# Designing a minibinder for the strand face of a spore cortex-lytic protein

A lone tryptophan stands out at this site on the spore cortex-lytic protein from Eubacteriales. It lies in a stretch of strand rich in leucine and valine, while other parts of the site carry threonines and charged side chains.

Target sequence: MPSQGYLFARVFTSDAMIPVEDATVTVTQISPEGLVELLAVWLTDESGKTDMLMVPTPDLAASQAPSEEQPFASVNITAEHPLYERIIVRDVQVFPNTVSEQELQLIPLNEFPEVWDQTESFDVPPQNL

Starting minibinder, 75 residues: GPPKSVEELLQFVDRKSRASARIKRVLISIIAAVPAEEILPELASGPYLELDSEESQRRFLKKAAELYQKIKARQ

In silico complex, binder last:
């Protein structure tokens, strides 16, 4: 039987946990071939929350054999919004039969609103483009 | 005319204002996960190519998310 865990994000700003609506949240994973796989793309709601993603995880029942495989899935989560600095949280662990909430604190852009750093390099999978 | 390939769509988005950076990032992720013949009819169409306002960008992002969920559900 395949195992699975669950993941969602909550996006906020400041220590007062002010929710950030309409933030873009993407969940990715590196495939065995080294390519980036997209697992989810979300927009946050009025509470700063995303929908829930089911993430396949290593099979708990398969642990009867010696294995160096990790007991969790690892994913990367990116959050961004026009008024905030983009963040990437790498190597988020998702365990079988567990709901993981990833809390993402965005930092407001400086005094130049609407001016995102368009010279920023994108962390994208290798492609022939 | 509207973009006719994912490469043209990506170049179109890349030429937009700075606010289009998250659109480009999402599009790159979608291109890696979804076949071009699924992307172009959904995202390379007039309503989703404006991309010069917060509302139009939200519309594109929402459509991209829906497209991904649709493709994932078929697997």

All structures and effects described here come from computation, and none has been measured in an experiment. Each mutant is compared with the baseline, meaning the best design so far.

## Helices 1, 2 and 4 and the loops

Problem 1. What does R18H/R22A do, removing one arginine from a binder loop and another from helix 2?

Solution. The mutant ranks worse. Histidine and alanine lack arginine's reach and dependable positive charge, which may matter here. However, neither this mutant nor the starting design can be placed reliably on the target, so no lost contact can be identified.

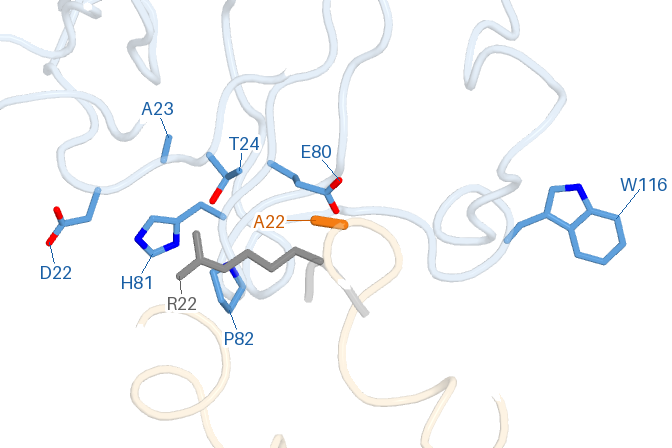
R22A is shown with the old side chain in gray, the new one in orange, and target residues including Asp22, Thr24, Glu80 and Pro82 in blue. These views use one predicted model apiece and draw its polar contacts as dashes; the discussion ignores those that don't recur across predictions.

Problem 2. How does Y68E, which trades an aromatic ring in binder helix 4 for an acid, affect the design?

Solution. Predicted binding is reduced. Losing a broad packing surface or adding a negative charge could be responsible, but the pose is too uncertain to tell.

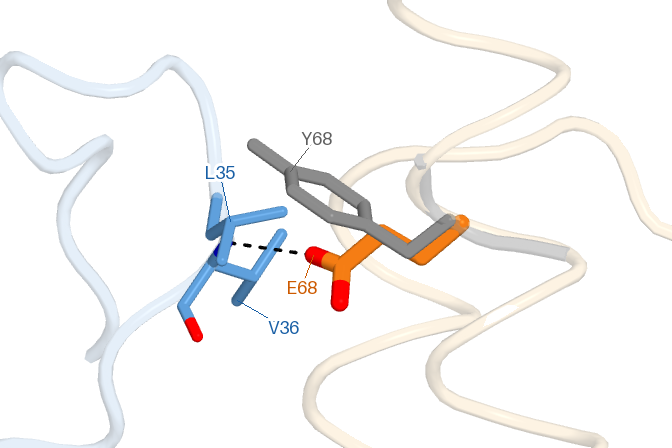
Y68E is shown near target Leu35 and Val36, with the old binder laid onto the new pose.

Problem 3. E7M/R22L/K72I makes charged positions in binder helices 1, 2 and 4 hydrophobic. How does it compare?

Solution. It is a poorer predicted binder, again without a dependable pose. Like the first mutant, it lacks binder Arg22, although neither tests that loss alone.

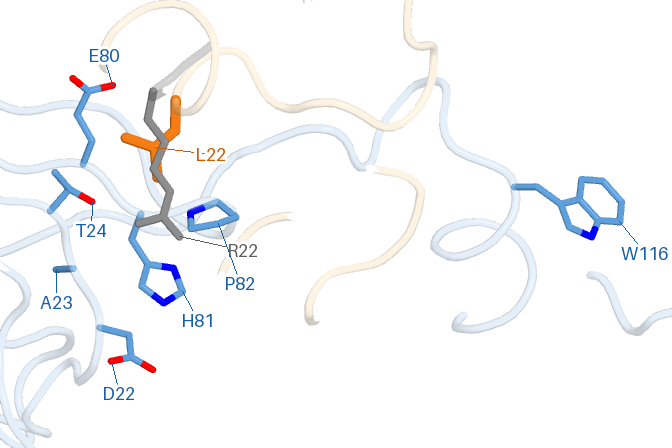
R22L is shown with target Asp22, Thr24, Glu80 and Pro82.

Problem 4. What follows from K4R, in the loop at the start of the binder?

Solution. Predicted binding is essentially unchanged, and the mutation is not kept. The swap preserves the positive charge, and the placement remains unresolved.

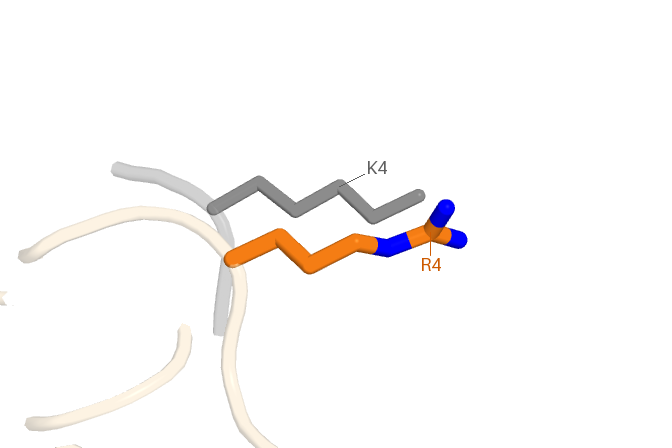
K4R is shown with no target residue close enough to draw.

Problem 5. What about the same exchange in binder helix 2, K24R?

Solution. This mutant also ranks about level with the baseline and is set aside. Either basic side chain seems acceptable, though there are no trustworthy contacts to compare.

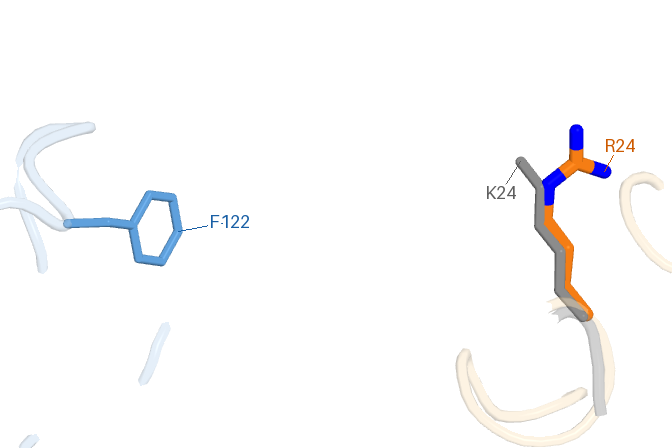
K24R is shown with target Phe122.

Problem 6. L61E/K72R puts an acid in place of a leucine and exchanges one base for another, both in binder helix 4. What is the effect?

Solution. The pair scores below the baseline. L61E is chemically the more drastic mutation, but with two changes and no settled pose, the cause stays open.

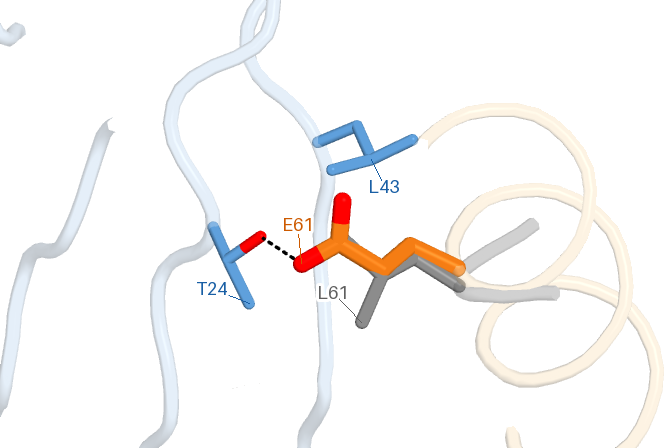
L61E is shown with target Thr24 and Leu43.

Problem 7. How does K24R/L61F fare, with a larger hydrophobic side chain at binder position 61?

Solution. It is inferior by the score. Because K24R alone makes little difference, L61F is the likely cause. The ring may fit less well than leucine, though the uncertain placement cannot confirm this.

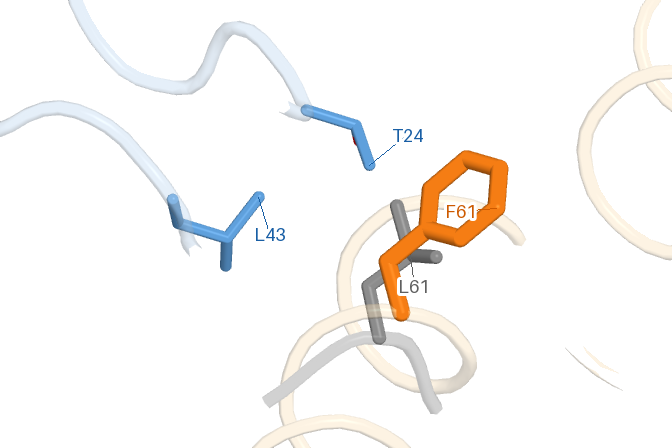
L61F is shown with target Thr24 and Leu43.

Problem 8. R25M/S29I replaces a charged and a polar residue on successive turns of binder helix 2 with hydrophobic ones. What happens?

Solution. The mutant ranks worse, so the starting design remains the baseline. No reliable contacts are available to separate the two mutations.

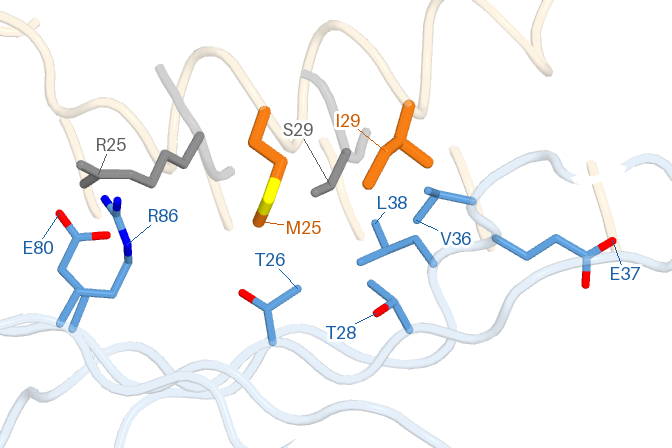
R25M/S29I is shown with target residues including Thr26, Thr28, Leu38, Glu80 and Arg86.

Problem 9. What does A19N do in the binder loop leading into helix 2?

Solution. Predicted binding is improved, and this mutant becomes the baseline. The binder now has a pose firm enough to interpret, yet its Asn19 makes no consistent contact with the target. Asparagine suits many turns and helix starts, so the benefit may lie in the binder's own shape.

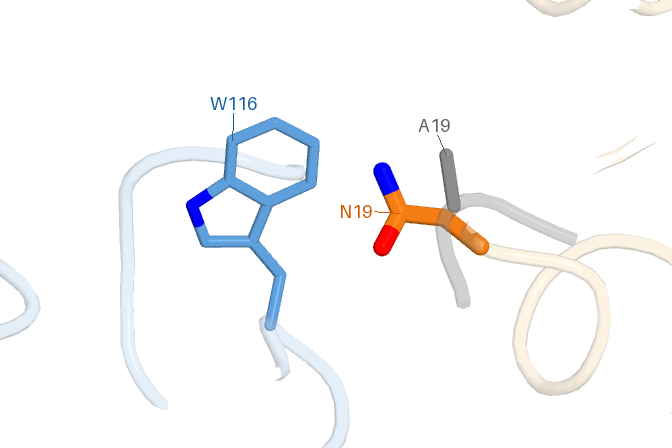
A19N is shown with target Trp116.

## The polar patch around target Glu80

Problem 10. R25D reverses a charge in binder helix 2. How does the design respond?

Solution. It becomes a far poorer predicted binder. In the baseline, binder Arg25 forms a salt bridge with target Glu80 and rests against target Arg86, despite their like charges. With aspartate, the pose is no longer reliable. A short acid cannot replace that bridge and probably repels Glu80, and the nearby Arg86 evidently does not compensate.

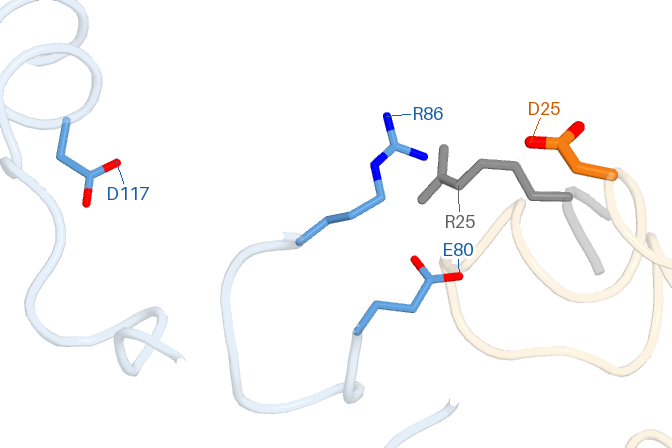
R25D is shown with target Glu80, Arg86 and Asp117.

Problem 11. What comes of adding an arginine early in binder helix 2 with A21R?

Solution. The ranking hardly moves, and the mutation is not carried forward. Binder Ala21 has no lasting target contact, whereas Arg21 forms salt bridges with target Asp117 and Glu120, hydrogen-bonds to the Asp117 backbone, and lies against both acids, Gln118 and Phe122.

The pose also shifts: binder Arg25 gains packing with target Glu80 and Phe122, while binder Tyr68 loses its contact with target Ala40. The cost of ordering and desolvating a long charged side chain may offset these additions.

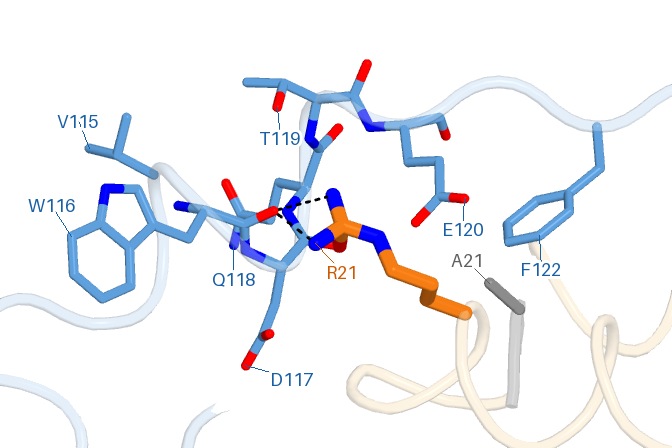
A21R is shown with target residues including Asp117, Gln118, Glu120 and Phe122.

Problem 12. G1P/R22E/R58Q changes the binder's first residue, reverses a charge in helix 2 and removes one in helix 4. Where does it rank?

Solution. It scores far below the baseline and loses its defined pose. Beforehand, binder Arg22 hydrogen-bonds to target Thr24 and the backbone of target Asp22, and sits against Glu80 and Pro82. Binder Arg58 touches target Asp22 and forms a salt bridge with it, while binder Gly1 has no regular partner.

Removing both arginines and adding an acid beside acidic target residues is a plausible explanation, though the share of each mutation is unknown.

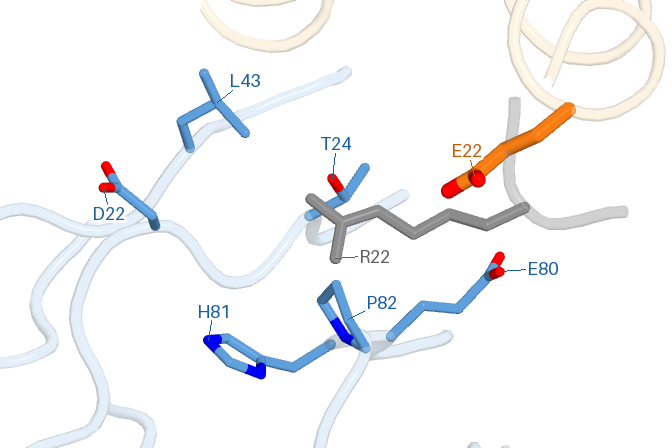
R22E is shown with target residues including Asp22, Thr24, Glu80 and Pro82.

## The strand around target Leu38

Problem 13. A33S/Y68F adds a hydroxyl to binder helix 2 and takes one from helix 4. What is the result?

Solution. Predicted binding is greatly improved, and both mutations join the baseline. Previously, binder Ala33 packs against target Leu38, while binder Tyr68 hydrogen-bonds to the Leu38 backbone and contacts Leu38, Ala40 and Val41. Now Ser33 supplies a hydrogen bond to that backbone, and Phe68 lies across target Leu38, Leu39 and Ala40.

Serine may satisfy the polar backbone while leaving the ring free to settle on the hydrophobic strand. Neither mutation is tested alone, so the gain belongs to the pair.

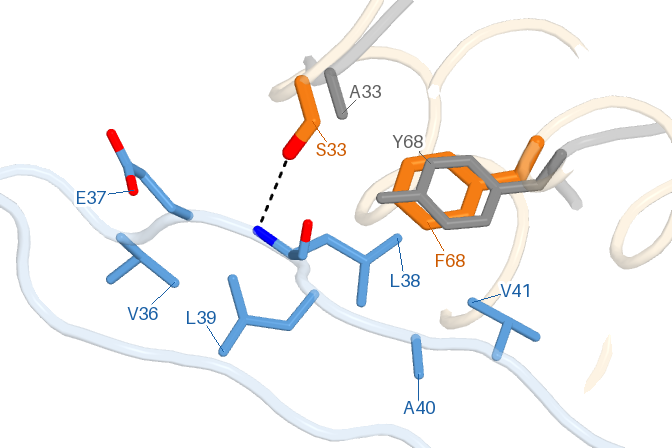
A33S/Y68F is shown with the target stretch from Val36 to Val41.

Problem 14. How does D14E/S17A/S29L fare, with changes in binder helix 1, the following loop and helix 2?

Solution. It is a better predicted binder and becomes the baseline. Binder positions 14 and 17 have no persistent target contacts before or after. Binder Ser29 touches only target Leu38, whereas Leu29 also reaches Thr26 and Thr28. Elsewhere, binder Arg22 loses its packing against target Thr24.

Threonine has a methyl group as well as a hydroxyl, so leucine can find nonpolar surface here. That is the most visible explanation, but the other two mutations could contribute through the binder's fold.

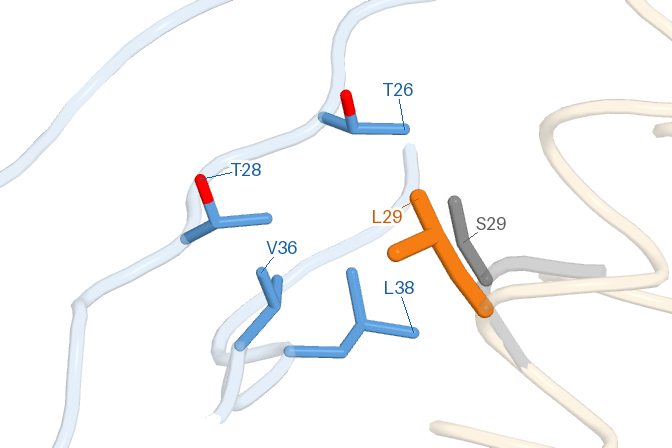
S29L is shown with target Thr26, Thr28, Val36 and Leu38.

## Helix 3 and the loop before helix 2

Problem 15. What does shortening a side chain in binder helix 3 with I39V do?

Solution. Predicted binding stays about the same, and the baseline keeps isoleucine. Neither residue steadily engages the target, and the binder appears to tolerate the small loss of bulk.

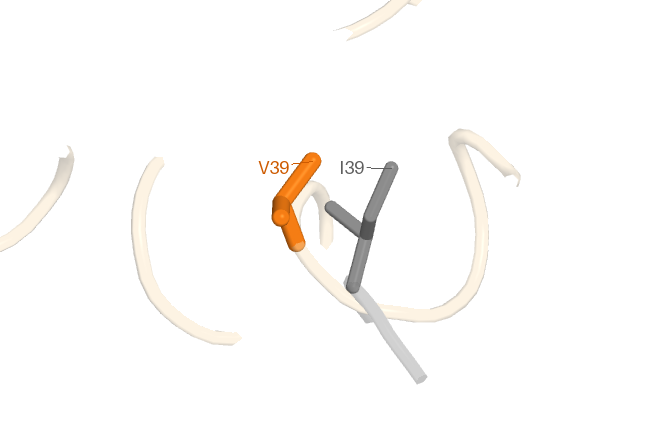
I39V is shown with no target residue near enough to draw.

Problem 16. S20P restricts the backbone just before binder helix 2. How does it compare?

Solution. It scores roughly level with the baseline and is not adopted. Neither serine nor proline holds a target contact here. Binder Asn19 gains packing with target Pro82 while binder Phe68 loses it with target Ala40, small changes that may cancel.

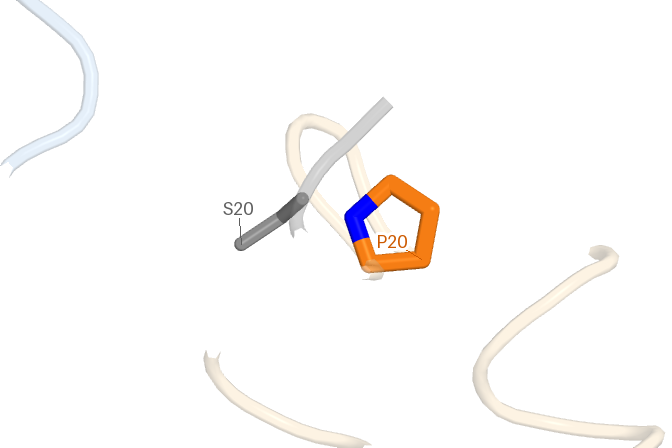
S20P is shown without target residues, as none is close enough.

## Helix 2 across the target strands

Problem 17. I23L/R25D/S33K exchanges a hydrophobic residue and introduces an acid and a base along binder helix 2. What happens?

Solution. The mutant ranks far worse. In the baseline, binder Arg25 forms a salt bridge with target Glu80, hydrogen-bonds to Thr26 and leans on Thr78, close to Arg86. Asp25 keeps none of these contacts. Binder position 23 has no stable target partner in either design, and both Ser33 and Lys33 only graze target Leu38.

Binder Arg22 takes over the contacts with Thr26, Thr78 and Glu80, but gives up its hydrogen bonds to target Thr24 and the Asp22 backbone, along with its packing against Pro82. One arginine apparently cannot do both jobs. R25D is the likeliest cause, since it produces a large drop by itself in an earlier baseline.

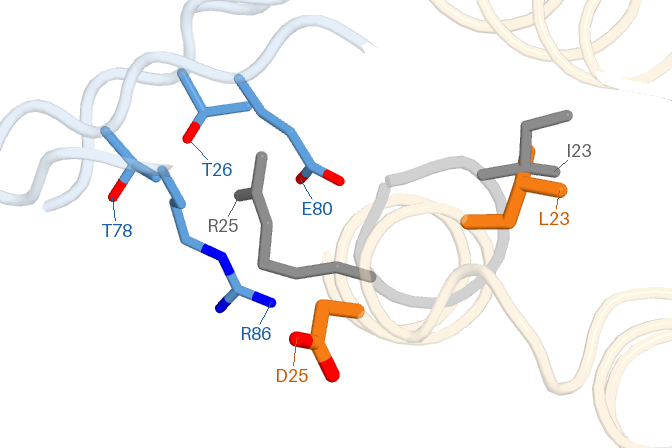
I23L/R25D is shown with target Thr26, Thr78, Glu80 and Arg86.

## The whole interface

The best design overall is the mutant from Problem 14, which carries D14E/S17A/A19N/S29L/A33S/Y68F. It ranks far better than the starting design, and its interface is predicted with confidence.

Final sequence: GPPKSVEELLQFVERKARNSARIKRVLILIIASVPAEEILPELASGPYLELDSEESQRRFLKKAAELFQKIKARQ

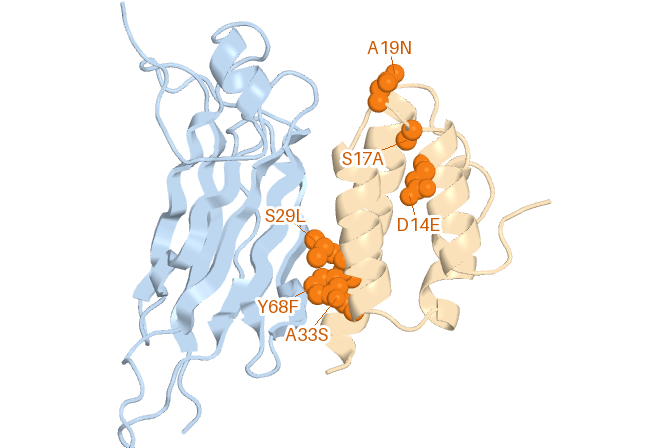
The final complex is shown with the target in pale blue, the binder in pale orange, and side chains that differ from the start as orange spheres.

At the target's polar patch, the predictions favor two arginines on binder helix 2. Arg22 hydrogen-bonds to target Thr24 and the backbones of Asp22 and Glu80, and rests against Glu80 and Pro82. Arg25 pairs with the charge of target Glu80 and also engages Thr26 and Thr78.

Along the strands, they favor hydrophobic packing: binder Leu29 over target Thr26, Thr28 and Leu38, and binder Phe68 over target Leu38 through Val41. Both arrive with other mutations, including Ser33 alongside Phe68, so their individual worth is inferred. The rest of binder helix 4 completes the modelled interface, with Arg58 against target Asp22, Leu61 against Leu43, Ala65 against Val41, and Lys72 hydrogen-bonded to the Leu39 backbone. Asparagine is favored at binder position 19, apparently for indirect reasons.

The predictions argue most strongly against an acid at binder position 25. They also disfavor glutamate at 68 and, on evidence from combined mutations, replacing Arg22 or Leu61. Extra salt bridges from binder position 21 bring no predicted advantage, so the favored design keeps its paired arginines at the polar patch and its nonpolar side chains against the strands.